Client: The target is a MYG1 family protein from Bacillota: MSMQVPKNGFTHGGKFHADDVFSTALLRILRPDFTVTRGFSVPENFDGIVYDIGNGPFDHHAADRAERPNGIPYAAFGLLWKEFGAQLVGENQARLLDENFVQPLDLNDNTGESCLLADAIGGFNPLWDQPQDPDACFARAVDFAQVILENNIEA

The starting binder is a nanobody: QVQLVEYGGGSVQAGGYLRLSCVASGSISSFFMVGWYRQAPGKERELVASIVGRDFLNYADSVKGRFTISRDNAKNTVYLQMNSLKPEDTAVYYCAAKYVGRGSGLYWGQGTQVTVSS

In silico complex, binder last:
């Protein structure tokens, strides 16, 4: 059974983090014409994939937050990697990338545990004292994250 | 240097079928993404179908159930089987491929015309 990635996605607006940025990068890798809309509530009957918001299968803010057997909680990125990773890289590589790349990002997002990569992504957010387009900042962060994720997939 | 060459375009009546081939001069298994795009006159180039990574497939909504993408790594060839063709499928079809990494790097074929008459 393989879930398809629809062309359109929806995730939260406002300040972005590595979780929603790498989630978007993964979806864009999986579907090259993927586009994302950011907002504060999911439109009724949204025709696409919703992640990191809305209490669906790719949101980790619900009371029953899933965890890996080693206790590391999933964030949206980890849930998407769990769903799609093996189709992209095979079972063994998907497991290794979850352990070495995805879990540190998921842990940071759920707990605040230090993660330099997450800090780097956070640095793309608009500066508090300057007018910046948040969606343009998000797009630049996704471009950066996609390069990193693609390089880790190759390795 | 990678070259992609499309074959199999032509004219067909609505309801018919065509099979496009894209032959690569290098190993097709080295590409992270291979796929087919199309461009009708006056429209933007759009993704029709792709294979990403090992086995992740994409199809445009307008072609789902009618078109099938596949590849044969031994022949360095990507295929697009197009069934139940409609006049709106008329376009130049382009083979495309991308290596993993780097943000740019799509390699394009020269394109092959598909014309579907009613």
């Amino acid at each position: 059974m393989s879930m398809q990635v629809p062309k359109n996605g929806f995730t939260h607006g406002g300040k972005f983090h590595a979780d929603d940025v790498f989630s978007t990068a993964l979806l864009r890798i999986l579907r090259p014409d993927f586009t994302v809309t950011r907002g504060f509530s999911v439109p009724e009957n949204f025709d696409g994939i919703v992640y990191d918001i809305g209490n669906g299968p790719f949101d980790h803010h619900a009371a029953d937050r899933a965890e890996r057997p080693n206790g590391i909680p999933y964030a949206a990125f980890g849930l998407l990697w769990k769903e799609f990773g093996a189709q992209l890289v095979g079972e063994n590589q998907a497991r290794l990338l979850d352990e070495n790349f995805v879990q540190p990002l998921d842990l940071n997002d759920n707990t605040g545990e230090s993660c330099l990569l997450a800090d780097a992504i956070g640095g793309f957010n608009p500066l508090w004292d300057q007018p910046q387009d948040p969606d343009a900042c998000f797009a630049r962060a996704v471009d950066f994250a996609q390069v990193i994720l693609e390089n880790n997939i190759e390795a | 240097q990678v070259q992609l060459v499309e074959y199999g375009g032509g004219s067909v009546q609505a309801g018919g079928y065509l099979r496009l081939s894209c032959v690569a001069s290098g190993s097709i298994s080295s590409f992270f993404m291979v796929g087919w795009y199309r461009q009708a006159p006056g429209k933007e180039r759009e993704l029709v179908a792709s294979i990403v990574g090992r086995d992740f497939l994409n199809y445009a909504d307008s072609v789902k159930g009618r078109f099938t993408i596949s590849r044969d790594n031994a022949k360095n060839t990507v295929y697009l089987q197009m069934n139940s063709l409609k006049p709106e499928d008329t376009a130049v079809y382009y083979c495309a491929a991308k290596y993993v990494g780097r943000g740019s790097g799509l390699y394009w074929g020269q394109g092959t015309q598909v014309t579907v008459s009613s």

Where do they meet?

Consultant: On a patch of target helices and adjoining loops. Numbering runs sequentially along each chain, not by an antibody scheme. In the binder's CDR2 loop, V52 and F56 cover a largely hydrophobic area including target I29, L30 and F84, with hydrogen bonds to the target backbone on either side. CDR3 meets an acidic stretch, where binder K98 forms a salt bridge with target E150 and the backbone of binder G101 hydrogen-bonds to the same glutamate. All structures and outcomes here are computed predictions, not measurements.

Client: Any binding penalty from V100A?

Consultant: None; the prediction is a bonus, and this mutant becomes the current lead. In CDR3, valine rests against target E150 and E154, and alanine keeps both contacts. Elsewhere, binder V52 takes over from F32 in touching target L88. A smaller side chain may let the loop settle more comfortably against the helix.

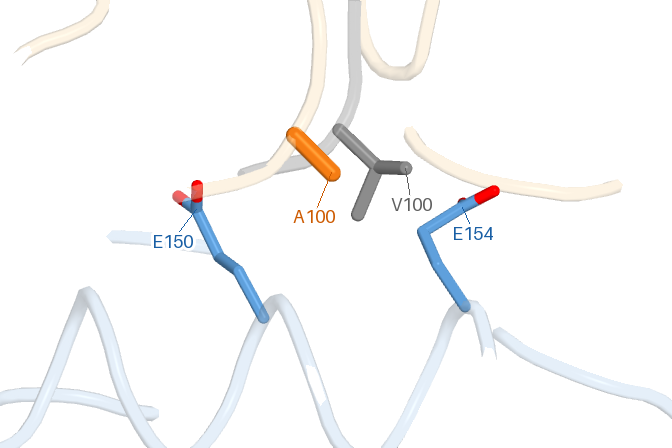
V100A beside target E150 and E154, with the old side chain gray, the new one orange and target residues blue. In every panel, a dashed line is a polar contact in that particular model; some don't hold up in repeat predictions, and the text doesn't count them.

Client: Suppose someone swaps in G103L. Would that be an upgrade for binding?

Consultant: Yes, a predicted upgrade, and it joins V100A in the current lead. This CDR3 glycine has no lasting contact with the target, whereas leucine reaches target V147. Binder V52 also picks up target P32. Burying leucine against valine plausibly extends the hydrophobic part of the interface.

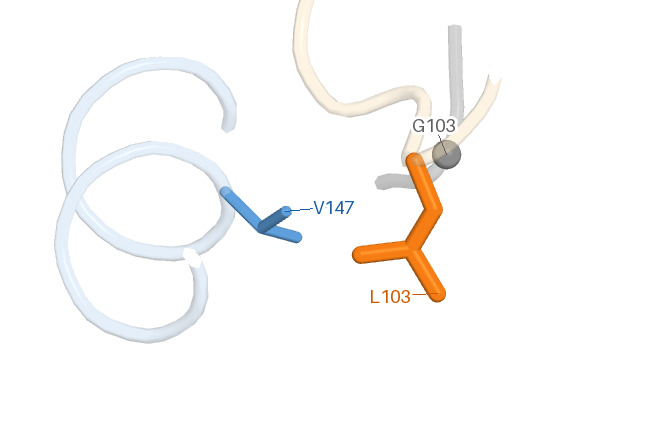
G103L with target V147.

Client: Does the R102I mutant gain or lose affinity compared with the current lead?

Consultant: It loses predicted affinity, so R102 stays. Arginine and isoleucine both only graze target E150, so the contacts don't explain the loss. Removing a positive charge near an acidic surface is one possible cause.

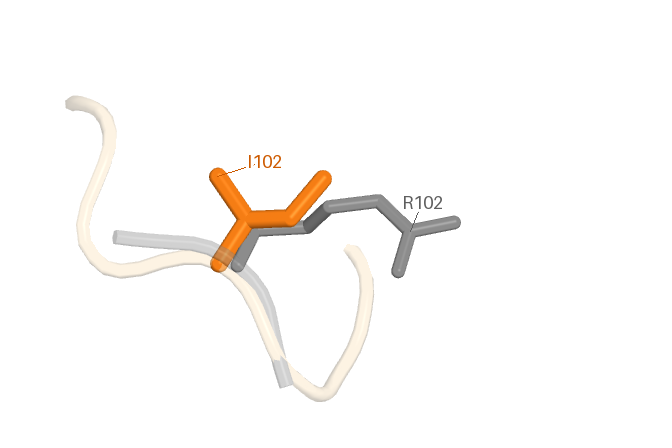
R102I, with no target residue near enough to be drawn.

Client: Say whether L57F together with G101D hurts or helps binding.

Consultant: The pair hurts badly in the prediction, and neither is kept. In the current lead, L57 in CDR2 makes no consistent target contact, while G101 has its backbone bond to target E150. The mutant cannot be placed reliably on the target. Aspartate might crowd or repel that glutamate, but the two mutations arrive together, so neither can take the blame alone.

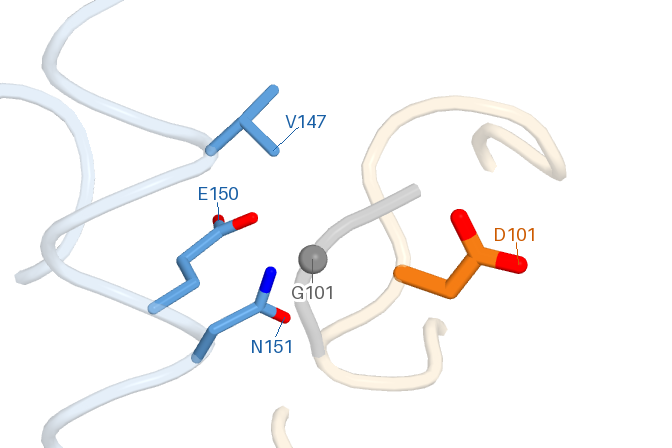
G101D with target V147, E150 and N151.

Client: Any penalty from G101Y on its own?

Consultant: Yes, a large computed penalty. Glycine's hydrogen bond to target E150 gives way to a complex too uncertain to read contacts from. Having no side chain, glycine can approach closely and adopt backbone angles that other residues resist, and either property could matter here.

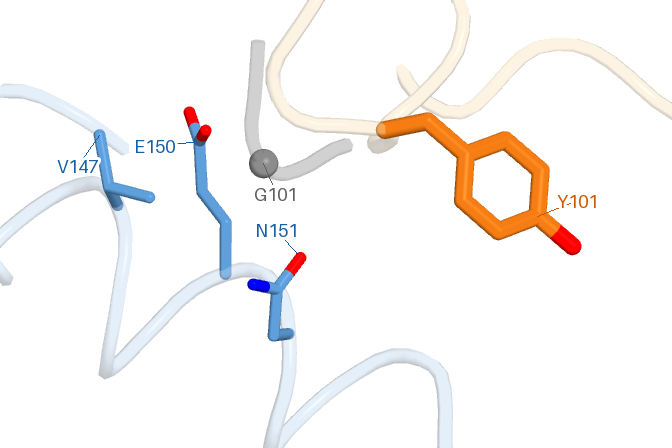
G101Y with target V147, E150 and N151.

Client: Would swapping in R54Y be an upgrade?

Consultant: No, a modelled downgrade. This CDR2 arginine bonds backbone to backbone with target L88 and lies against G90. Tyrosine keeps both, adds a backbone bond to target Q87, and leans on L88 and V89. However, binder F32 and A100 lose their packing with target E150, and binder V52 loses target P32. The local gains may come at the cost of the fit elsewhere.

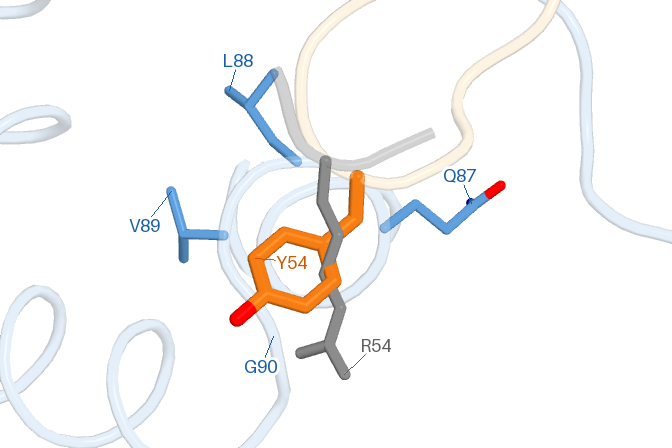
R54Y alongside target Q87, L88, V89 and G90.

Client: Explain whether Y59R gains or loses affinity.

Consultant: It is expected to lose affinity. In the current lead, this CDR2 tyrosine only brushes target R31. Arginine brushes target Q4 instead, and binder V52 loses target P32. Such faint contacts offer no firm explanation.

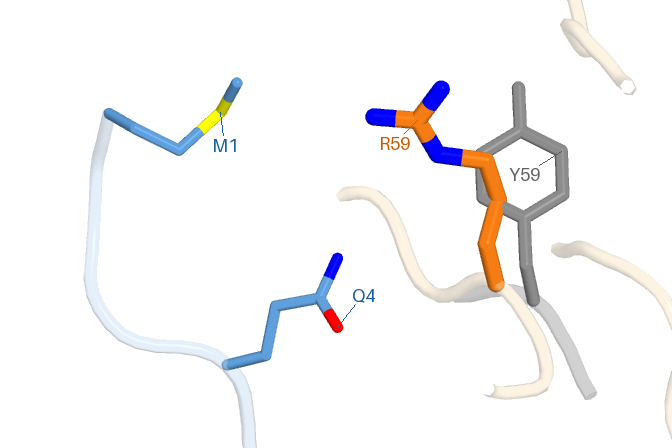
Y59R with target M1 and Q4.

Client: Does F56Q hurt or help?

Consultant: It hurts predicted binding severely. The phenylalanine nestles among target V5, L30, F84 and Q87, and with glutamine no dependable binding arrangement emerges. A flexible polar amide is probably a poor substitute for an aromatic ring in these mostly nonpolar surroundings.

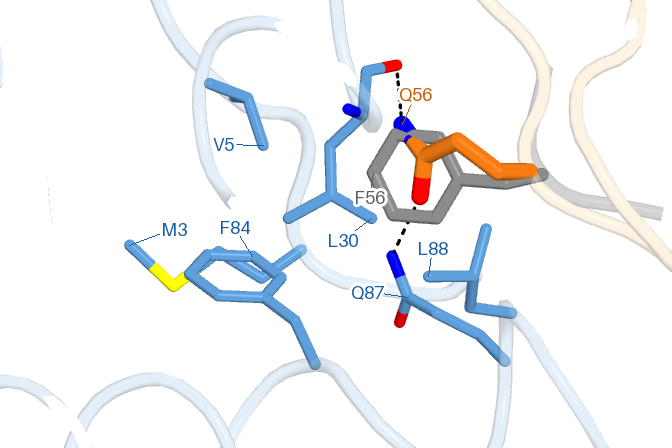
F56Q among target M3, V5, L30, F84, Q87 and L88.

Client: Is there a binding penalty from V52W?

Consultant: Yes, a heavy one is predicted. Valine fits against target I29, P32 and L88, while the tryptophan mutant has no trustworthy placement. Both residues are hydrophobic, so size is the likely problem: a space that suits valine may not admit a double ring.

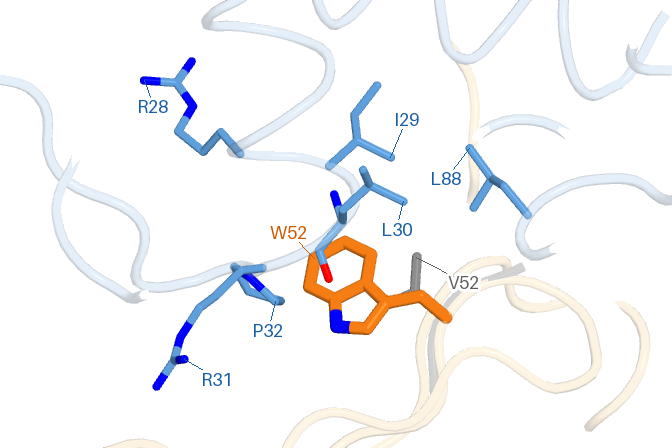
V52W laid onto the earlier design's pose, with target R28, I29, L30, R31, P32 and L88.

Client: Suppose K98Q goes in. Is that an upgrade?

Consultant: No, a steep downgrade in the prediction. Lysine pairs with target E150, and with glutamine the binder's position becomes uncertain. Glutamine can hydrogen-bond but cannot form a salt bridge, which suggests that the positive charge matters.

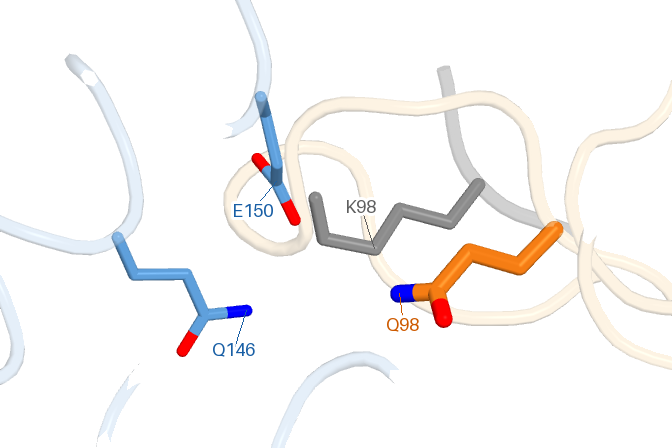
K98Q with target Q146 and E150.

Client: Does D55T gain or lose affinity against the current lead?

Consultant: It loses computed affinity. This CDR2 aspartate hardly meets target Q87, whereas threonine hydrogen-bonds to that residue's backbone through both its own backbone and its side chain. Binder R54 also gains contacts with target L88 and V89, though binder V52 loses target P32. The contacts don't account for the result; extra hydrogen bonds need not make a better design.

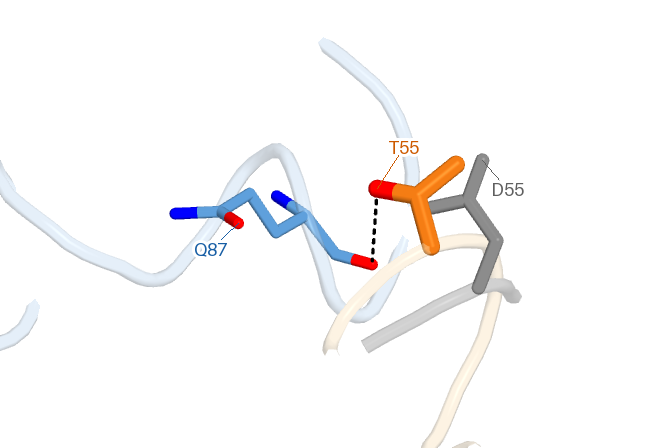
D55T with target Q87.

Client: Say whether A100T hurts or helps.

Consultant: It hurts modelled binding, so alanine stays. Alanine touches target E150 and E154, but threonine retains only E154. Threonine and the original valine both branch close to the backbone, and both fare worse than alanine, consistent with limited room here.

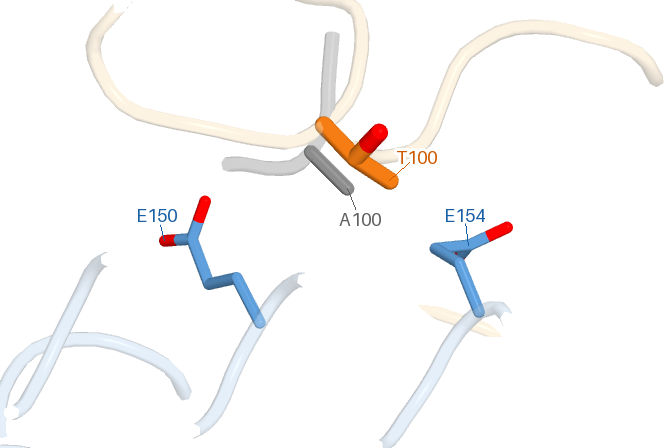
A100T with target E150 and E154.

Client: Any penalty from Y59Q?

Consultant: Yes, a large predicted penalty. Tyrosine's glancing contact with target R31 disappears, glutamine finds no stable partner, and binder V52 again loses target P32. That seems too little to explain the drop. Since arginine also does worse, the ring may help support the binder's own structure.

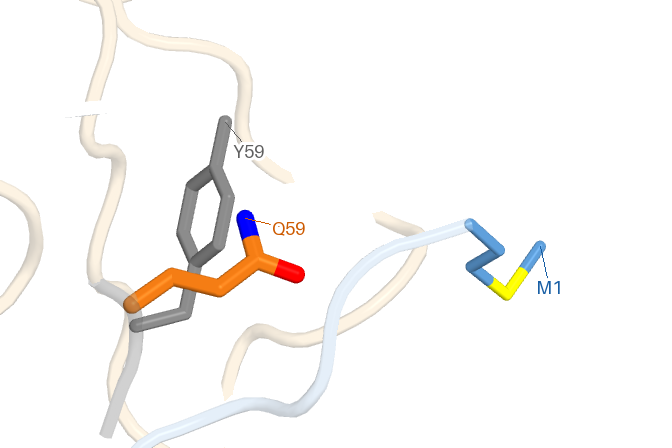
Y59Q with target M1.

Client: Suppose someone swaps in R54K and N58T together. An upgrade?

Consultant: Yes, a computed upgrade, and both enter the current lead. Lysine preserves the backbone bond to target L88 while its packing shifts from target G90 to V89. Threonine, like asparagine, hydrogen-bonds to the backbone of target L30 and rests against R31. Binder M33 and V52 both lose target P32. These CDR2 residues may hold the same bonds with a better fit, but neither mutation can be credited separately.

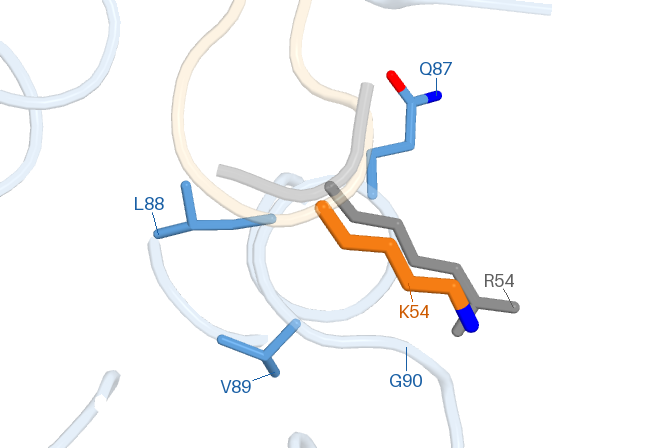
R54K alongside target Q87, L88, V89 and G90.

Client: Explain whether G101H gains or loses affinity.

Consultant: It loses a great deal of predicted affinity. The backbone bond to target E150 is gone, and histidine only skims E150 and N151. Binder L103 comes away from target D143 and V147, and binder F56 from target L88. Every mutant replacing this glycine fares far worse, suggesting that a side chain here keeps CDR3 from seating against the helix.

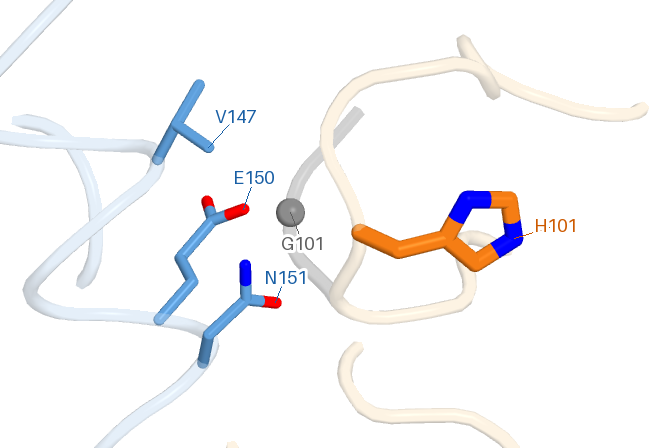
G101H with target V147, E150 and N151.

Client: Does T58D hurt or help binding?

Consultant: It hurts sharply, as modelled. Aspartate stays against target R31 and even forms a salt bridge with it, but it loses threonine's bond to the target L30 backbone and sits near the negative target D33. Those costs probably outweigh the new pairing. Neutral asparagine and threonine both keep the bond and avoid the repulsion.

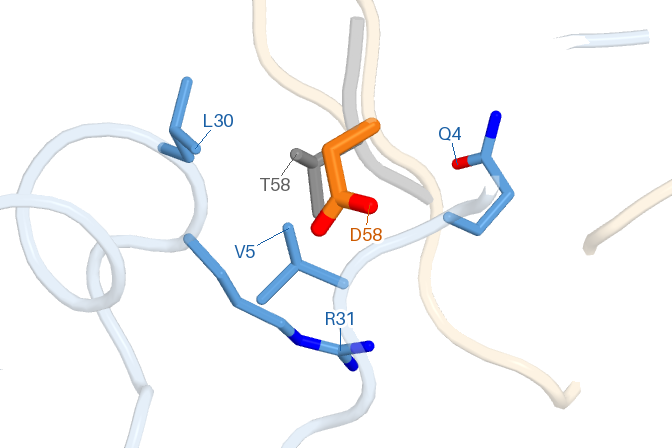
T58D with target Q4, V5, L30 and R31.

Client: Any binding penalty from K98R?

Consultant: None; it's a predicted bonus, and the mutation is carried forward. Arginine forms a salt bridge with target E150, just as lysine does. Set beside the glutamine result, that supports a need for positive charge. Arginine's longer reach and broader charged group may improve the geometry, although the contacts alone don't distinguish the two.

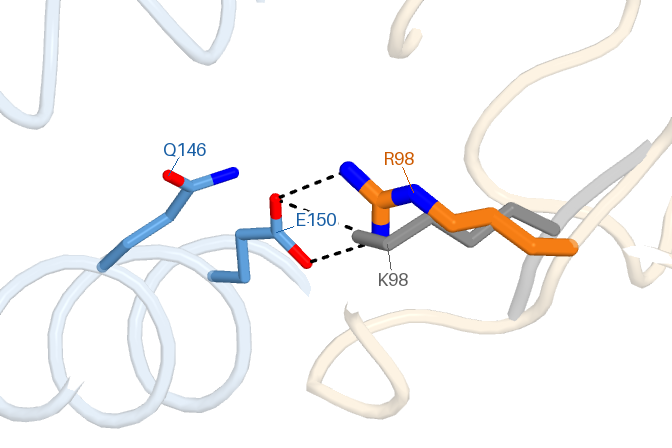
K98R with target Q146 and E150.

Client: Which design comes out best overall?

Consultant: The one carrying R54K, N58T, K98R, V100A and G103L. It is predicted to bind far better than the start, and its interface is modelled with confidence. Its sequence is: QVQLVEYGGGSVQAGGYLRLSCVASGSISSFFMVGWYRQAPGKERELVASIVGKDFLTYADSVKGRFTISRDNAKNTVYLQMNSLKPEDTAVYYCAARYAGRLSGLYWGQGTQVTVSS

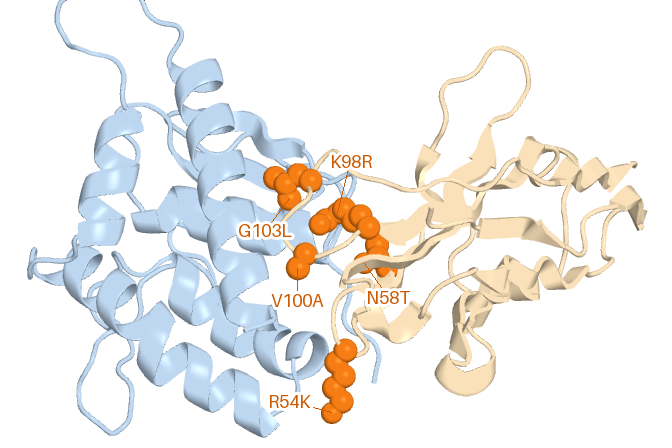
The whole final complex, with the target pale blue, the binder pale orange and side chains that differ from the start as orange spheres.

Client: So what does this target want from a binder?

Consultant: The predictions favor a closely fitted hydrophobic center in CDR2: compact V52 against target I29 and L88, and aromatic F56 among target V5, L30, F84, Q87 and L88. Flanking it, binder K54 and neutral T58, favored as a pair, hydrogen-bond to the target backbone. F32 in CDR1 spans target I29 and the helix bearing E150, while framework D61 pairs with target R31, though no mutant tests either binder position.

In CDR3, they favor a positive charge at 98, preferably arginine, facing target E150. Small alanine suits 100, glycine at 101 preserves the backbone bond to that glutamate, and leucine at 103 covers target D143, Q146 and V147. Binder D55, Y59 and R102 are best retained despite their modest contacts.

The predictions argue against bulk at 52, tyrosine at 54, a polar replacement at 56, an acid at 58, a neutral residue at 98, branching at 100 and replacing the glycine at 101. They also favor preserving the fit of both loops over adding contacts at a single spot.